# Refining a nanobody against the YbdK histidine kinase domain

The target was the histidine kinase domain of the Bacillus subtilis sensor kinase YbdK: KLRHDINTPLTALRLQLFYLEDQCHGQAVFESLYQQIEYISELTNEFNLYSAETLESSYIVNEEVRLNELLETAVKKWDYLYSMSGIELHYKPADQDVIWMSNTLWMERLFDNIFQNTLRHSKAKKMEVTIEHGDVFIRDDGIGFDRNESSEGLGLKIIEDTCRLLAITYELHTNDNGTGFLFSKE

The starting binder was a nanobody (VHH): QVQLQQSGGGLVQAGGSLRLSCAASGRSSKLFVVGWFRQAPGKEREFVGGITRIGGETTYADSVRGRFTISRDDAKATVYLQMNSLKPEDTAVYYCATRRGGPVDLRNLDYAIWGQGTQVTVSS

Computed backbone of the complex, before any changes:
């Protein structure tokens, strides 16, 4: 609930800023505004993760999560921002829906973090989200990221902590030719 | 929980070939990143090569590049090490290892789960 109440307006603000920047020919003040929005988004993600670790087991209930629908919703949410940033976003759902016993809100938070990291850091031209053999694959063709950079390392920590909280196993491979995430639930 | 079962070793003449297998067993049968290592008598264990699950990316030690090939069959939760053009120097106990989850650096990963080892002996 709290994440939804904050992230929805932040997404709307990003869209409004993109429209205004286009009309104002890319004035430098927009870069500062984007940085402030990203900072608030990062704080919100850290707060939500902290809240989950202190409240998770007694407050958030496992439910059936339909991966095709969840990822379709996530891709549609980010599609405009990716398009305006020159990143082709492609989604290939599973032929037959895959159901995980997990939590919708926390899985949305997990994937939003990945979409945000690619948008901010990767310089990718393409990003592909696929569901194969019951697992989620998210791959970009960017330059990869440096785990030692504080902002990139912090984003990885959030992903790792969220996966641990949800009992989702992940694999990450990153290099100069791109970054790939695999998420698996047994 | 997850256990690795190795097979495929043995005695072979120089120039020959062997294929080693590393299969996940137990209730949790998904296999993620896999590294292959070998240890000759009196020597430290050394990295031979590895393969990621995402993308199937492979890396090899210089001493085996071009002669060894790592592949995977995720439906069988099995990784293979195909060893061609074997030399007496390849004689060692070979181990496969994996780690459940996390960022992957095939050469510098702290592998947590190890197979039992397979002896490979190359005679000349």
């Amino acid at each position: 609930k709290l994440r939804h109440d904050i992230n929805t307006p932040l997404t709307a603000l990003r869209l409004q800023l993109f429209y205004l920047e286009d009309q104002c020919h890319g004035q430098a003040v927009f870069e500062s505004l984007y940085q402030q929005i990203e900072y608030i988004s990062e704080l919100t993600n850290e707060f939500n993760l902290y809240s989950a670790e202190t409240l998770e087991s007694s407050y958030i209930v496992n439910e059936e999560v339909r991966l095709n629908e969840l990822l379709e919703t996530a891709v549609k949410k980010w599609d405009y921002l990716y398009s305006m940033s020159g990143i082709e976003l492609h989604y290939k759902p599973a032929d037959q829906d895959v159901i995980w016993m997990s939590n919708t809100l926390w899985m949305e938070r997990l994937f939003d973090n990945i979409f945000q990291n690619t948008l901010r850091h990767s310089k990718a031209k393409k990003m592909e989200v696929t569901i194969e053999h019951g697992d989620v694959f998210i791959r970009d063709d960017g330059i990869g990221f440096d785990r030692n950079e504080s902002s990139e390392g912090l984003g990885l920590k959030i992903i790792e902590d969220t996966c641990r909280l949800l009992a989702i196993t992940y694999e990450l491979h990153t290099n100069d030719n791109g970054t790939g995430f695999l998420f698996s639930k047994e | 929980q997850v256990q690795l079962q190795q097979s495929g070793g043995g005695l072979v003449q120089a120039g020959g070939s062997l294929r080693l297998s590393c299969a996940a067993s137990g209730r949790s049968s998904k296999l993620f990143v896999v590294g292959w290592f070998r240890q000759a008598p009196g020597k430290e264990r050394e990295f031979v090569g590895g393969i990621t699950r995402i993308g199937g990316e492979t890396t090899y030690a210089d001493s085996v590049r071009g002669r060894f090939t790592i592949s995977r069959d995720d439906a069988k939760a099995t990784v293979y090490l195909q060893m061609n053009s074997l030399k007496p120097e390849d004689t060692a106990v070979y181990y496969c290892a994996t780690r459940r989850g996390g960022p992957v650096d095939l050469r510098n990963l702290d592998y947590a789960i190890w197979g039992q080892g397979t002896q490979v002996t190359v005679s000349s």

The site centred on the target strand from T169 to N175, with neighbouring strands contributing D135, F137, R139, L182 and S184. The nanobody's CDR1 and CDR2 lay against this surface, while CDR3 paired its backbone with target Y170 and L172. Numbering is sequential along each chain, not by an antibody scheme.

All structures and effects on binding were computed, not measured. Each candidate was made from and compared with the template, the best design up to that point. Changes were always in the nanobody.

## 1. S28D/V104Y

S28D/V104Y was predicted to be strongly deleterious. In the template, S28 hydrogen-bonded to target E186, while V104 rested against target E171 and paired its backbone with L172. Aspartate may have repelled E186, or tyrosine crowded the strand, but the candidate gave no reliable structure to check.

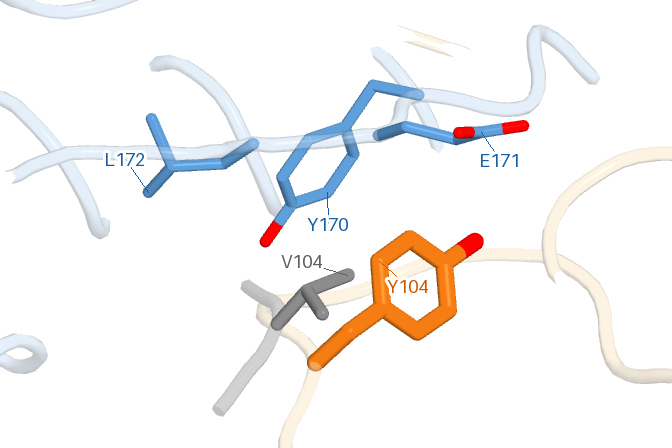
V104Y beside target Y170, E171 and L172, with the old side chain gray, the new one orange and target residues blue. In every panel, a dashed line is a polar contact in that particular model; the description keeps to bonds found in a majority of the models.

## 2. R53F/V104Q

With R53F/V104Q, predicted affinity fell sharply. R53 had formed a salt bridge with target D135, which phenylalanine cannot make. That loss was a plausible cause, although the binder's placement was uncertain and V104Q may have contributed.

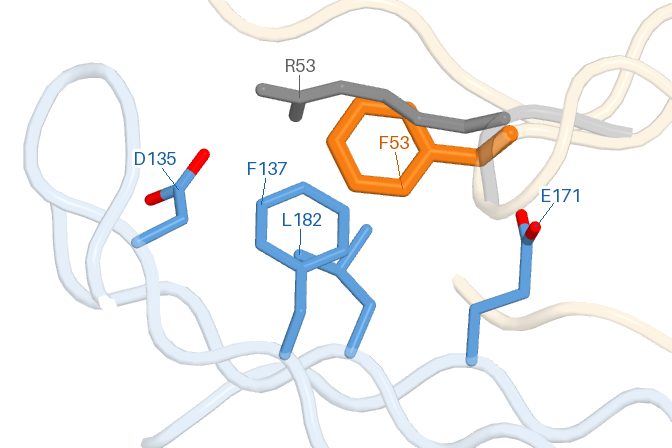
R53F laid onto the template's pose, near target D135, F137, E171 and L182.

## 3. F32Y/E57P/V104I

The calculation heavily disfavored F32Y/E57P/V104I. F32 had nestled against target T169, L182 and S184, and E57 against target H173. An added hydroxyl, a backbone-restricting proline or extra bulk at 104 could each have spoiled the fit, and no dependable complex emerged to distinguish them.

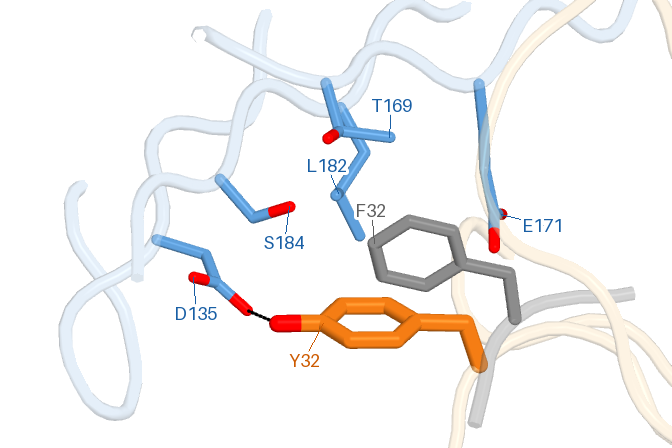
F32Y among target T169, E171, L182 and S184.

## 4. P103M/V104L

P103M/V104L was predicted to bind far worse, so the starting design remained the template. P103 had lain against target R147, Y170 and L172, between the CDR3 residues that paired with the target strand. Larger, more flexible side chains may have unsettled that pairing, though the new contacts could not be established.

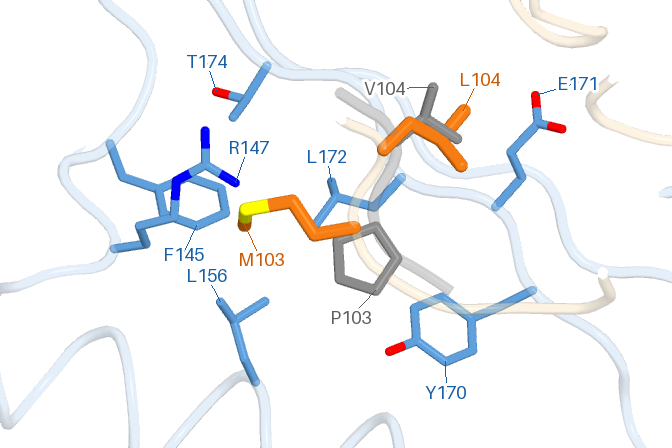
P103M/V104L near target R147, L156, Y170, E171 and L172.

## 5. I54V/R100N

Computed binding went up with I54V/R100N, which became the template. V54 kept the backbone hydrogen bond to target E171 and the packing against E171, G180, F181 and L182, but gave up packing against F137 and R139. N100, like the arginine before it, only grazed target T169, and binder S28 lost its bond to target E186. These contacts did not explain the gain.

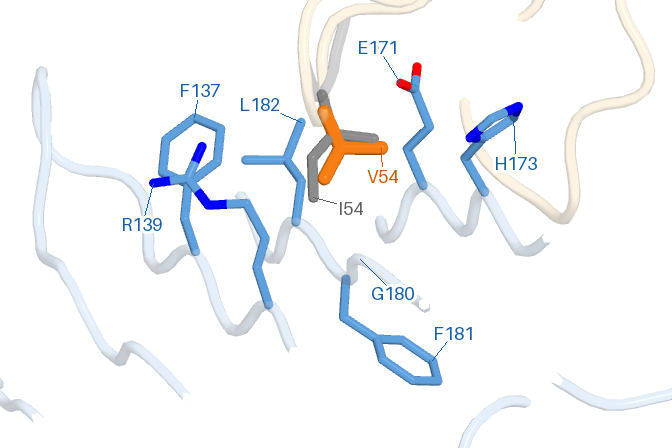
I54V among target F137, R139, E171, G180, F181 and L182.

## 6. V33T/P103I/V104M

V33T/P103I/V104M was predicted to bind worse and was set aside. T33 added a hydrogen bond to target E171, and binder E57 gained bonds to target H173 and N175. However, I103 only brushed target L172, M104 packed against L172 without valine's backbone pairing, and V54 lost its packing with target L182. The looser hold on the strand seemed to outweigh the new polar contacts.

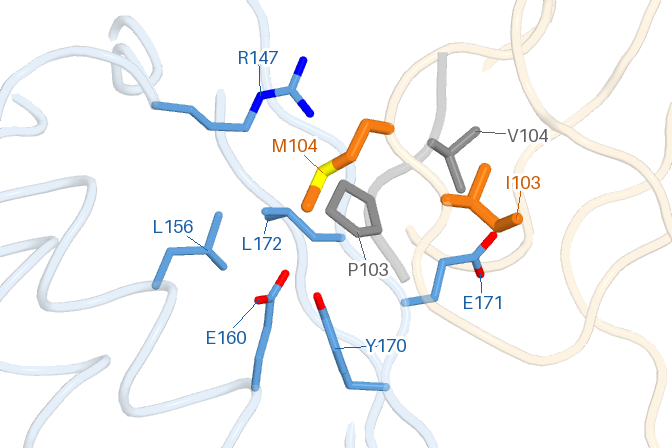
P103I/V104M beside target R147, Y170, E171 and L172.

## 7. V33T/G102L

Predicted affinity dropped steeply with V33T/G102L. G102 had made backbone hydrogen bonds with target Y170 and L172, whereas the candidate found no well-defined binding position. Because T33 had been compatible with a defined complex in candidate 6, suspicion fell more on leucine, which this loop, with proline next door, may have been unable to accommodate.

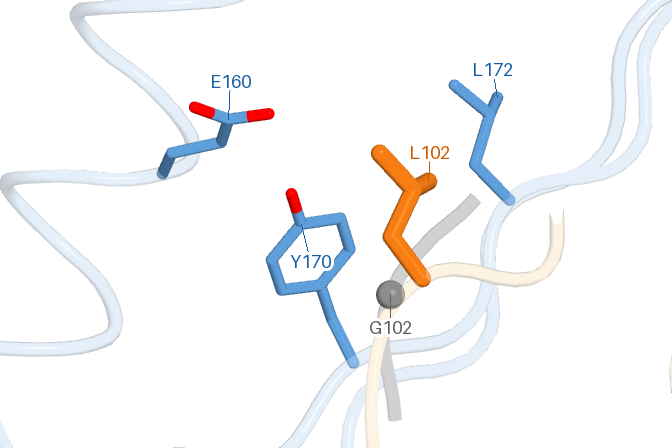
G102L near target E160, Y170 and L172.

## 8. F32V/G101K

F32V/G101K was strongly disfavored by the calculation. Valine would cover less of target T169, L182 and S184 than the F32 ring had, and lysine put a long, charged chain where G101 had skimmed target T169 and Y170. Without a trustworthy structure, either explanation remained possible.

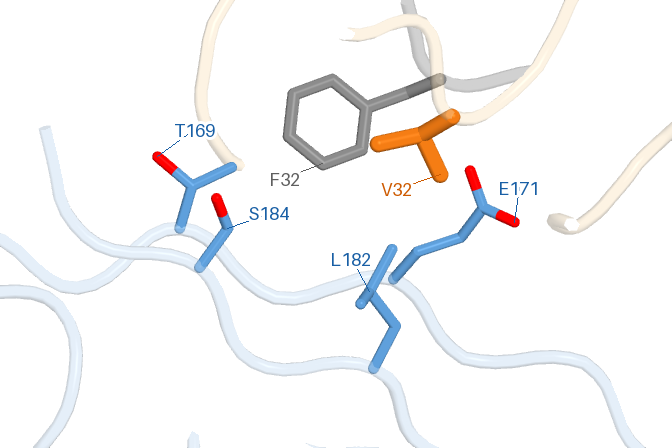
F32V laid onto the template's pose, with target T169, E171, L182 and S184.

## 9. F32L/R53Y/G101S

For F32L/R53Y/G101S, computed binding went far down. The changes removed the aromatic ring at 32, the charge facing target D135 and glycine's backbone freedom at 101. The complex was too uncertain to show which loss mattered.

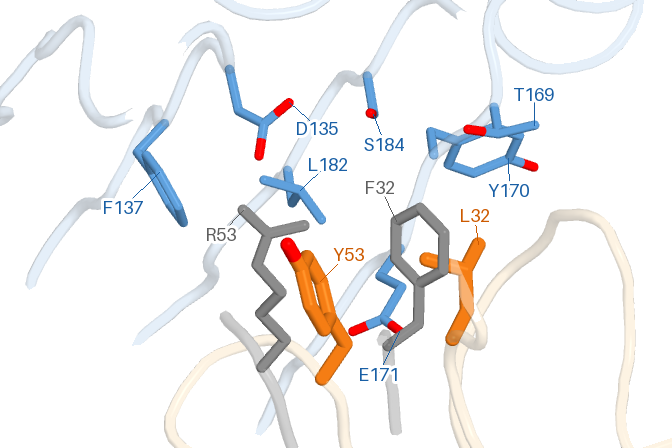
R53Y and F32L near target D135, F137, T169, L182 and S184.

## 10. T52K/G101Y/G102M

T52K/G101Y/G102M was predicted to be highly deleterious. T52 had sat against target H173, and both glycines had lain by target Y170. Large side chains may have blocked this close approach, but no credible arrangement was obtained to confirm it.

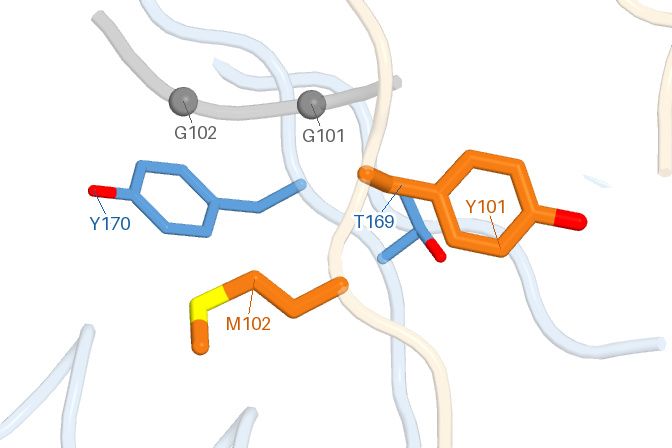
G101Y/G102M laid onto the template's pose, beside target T169 and Y170.

## 11. V33T/G55A/P103V

Predicted affinity rose with V33T/G55A/P103V, and these changes were carried forward. Threonine resembles valine in shape but has a hydroxyl, and T33 added a hydrogen bond to target E171 while keeping the backbone one. V103 still packed against target R147 and L172, though no longer Y170. A55 lightly touched target H173, where glycine had grazed R139.

Elsewhere, binder S28 regained its bond to target E186, and V54 gained a backbone hydrogen bond to target R139 and packing with H173. Adding polar contacts while keeping the CDR3 pairing may have distinguished this candidate from candidate 6, but no single change could be credited.

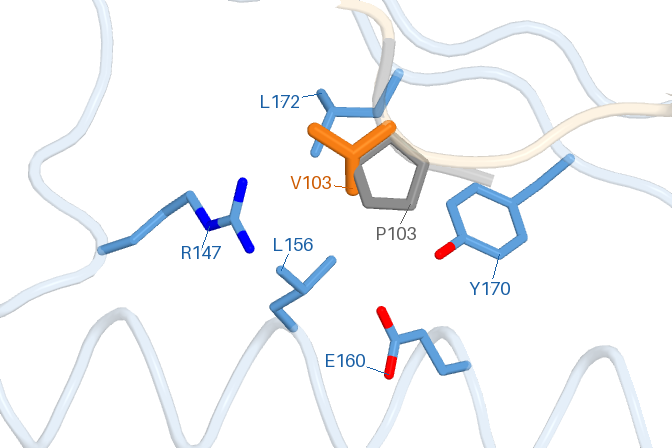
P103V beside target R147, L156, Y170 and L172.

## 12. F32L/R53Y

F32L/R53Y was predicted to bind much worse. L32 made only glancing contact with target T169, E171 and L182, in place of phenylalanine's packing. Y53 kept the backbone bond to target E171 and lay against F137 and L182, but offered D135 a hydrogen bond instead of a salt bridge. Binder S28 also lost target E186. Poorer surface coverage and the missing charge pair were likely causes.

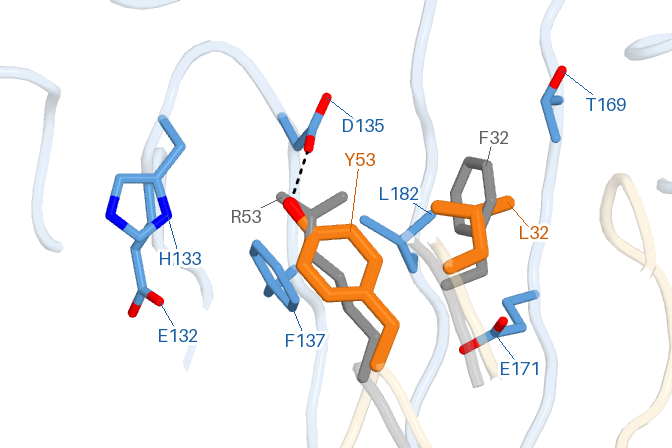
F32L/R53Y among target D135, F137, T169, E171 and L182.

## 13. G102L/V103I

The calculation favored G102L/V103I, making it the new template. The backbone hydrogen bonds with target Y170 and L172 passed from position 102 to G101, and L102 packed against L172. I103 left target R147, paired its backbone with L172 and lay along E171, L172 and H173. Binder N100 settled against target T169. In exchange, S28 lost its bond to target E186, V54 its packing with H173, and V104 its packing with E171.

CDR3 had in effect slid along the strand by one residue. Both L102 and I103 had appeared separately in disfavored candidates, which suggested that they depended on each other or on the surrounding template.

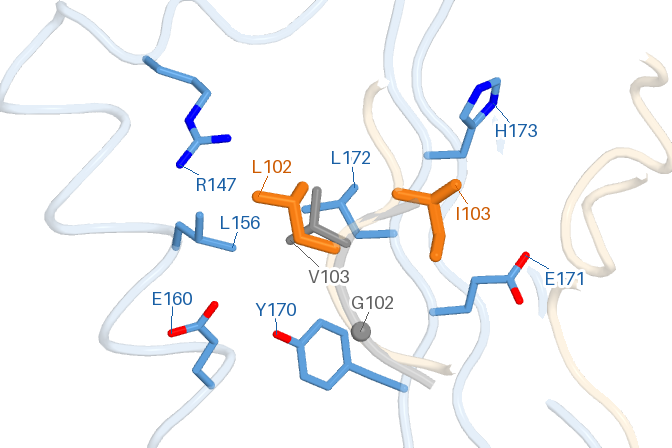
G102L/V103I near target R147, Y170, E171, L172 and H173.

## 14. T52Y/R53K

Computed binding fell greatly with T52Y/R53K. Tyrosine may have been too bulky for T52's place against target H173. Lysine kept the positive charge, but lacked the reach and forked tip that arginine offered target D135. Both ideas remained conjecture, as the binder could not be placed reliably.

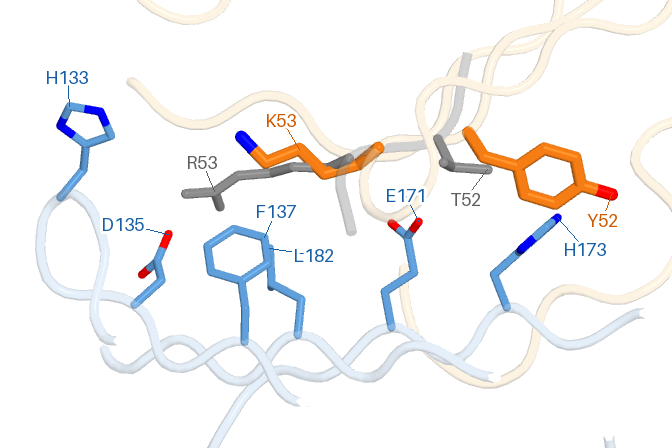
T52Y/R53K near target D135, F137, E171, H173 and L182.

## 15. T33D/N100R/I103P

T33D/N100R/I103P was predicted to be severely deleterious. No convincing complex resulted, but the template offered clues. Aspartate put a negative charge where T33 had bonded to target E171, and arginine added bulk where N100 met target T169. Proline, tolerated beside G102, has no backbone NH and may have prevented the shifted pairing with target L172. Candidate 7 had also combined L102 with P103.

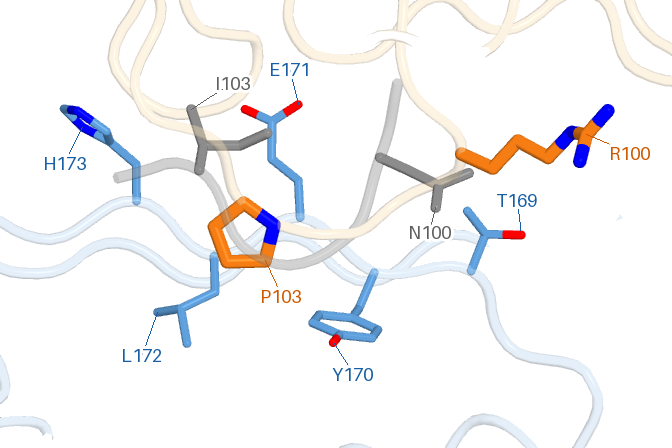
N100R/I103P laid onto the template's pose, along target T169 to H173.

## The final design

Candidate 13 was the best overall and was predicted to bind far better than the start. It carried V33T/I54V/G55A/R100N/G102L/P103I: QVQLQQSGGGLVQAGGSLRLSCAASGRSSKLFTVGWFRQAPGKEREFVGGITRVAGETTYADSVRGRFTISRDDAKATVYLQMNSLKPEDTAVYYCATRNGLIVDLRNLDYAIWGQGTQVTVSS

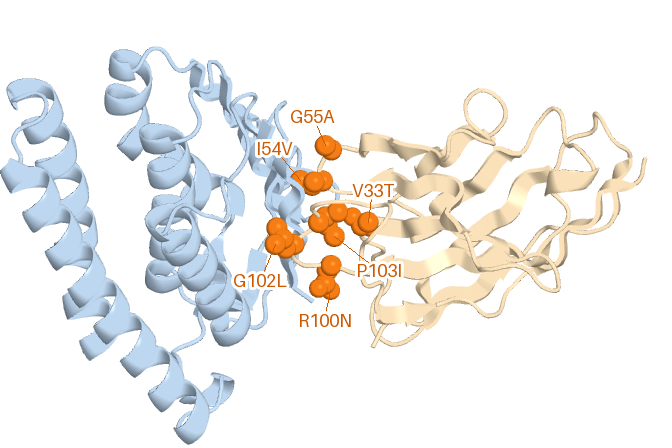
The whole final complex, with the target pale blue, the binder pale orange and side chains that differ from the start as orange spheres.

## What this target wants from a binder

The predictions favored a CDR3 that paired its backbone with target Y170 and L172 and covered the strand with aliphatic side chains. The preferred arrangement had glycine at 101, leucine at 102 and isoleucine at 103, with N100 against target T169.

In CDR1 and CDR2, they favored phenylalanine at 32 over target T169, L182 and S184, threonine at 33 bonding to target E171, a compact threonine at 52 against target H173, and valine at 54 against target G180 to L182. Arginine at 53 supplied positive charge to target D135, as did K30, which was never varied.

The calculations disfavored every candidate that replaced F32, T52, R53 or G101, introduced aspartate near target E171 or E186, or combined L102 with P103. Candidates that enlarged V104 were also disfavored, though all preceded the CDR3 shift. Because changes always came in groups, these predicted preferences apply most safely to the combinations tested.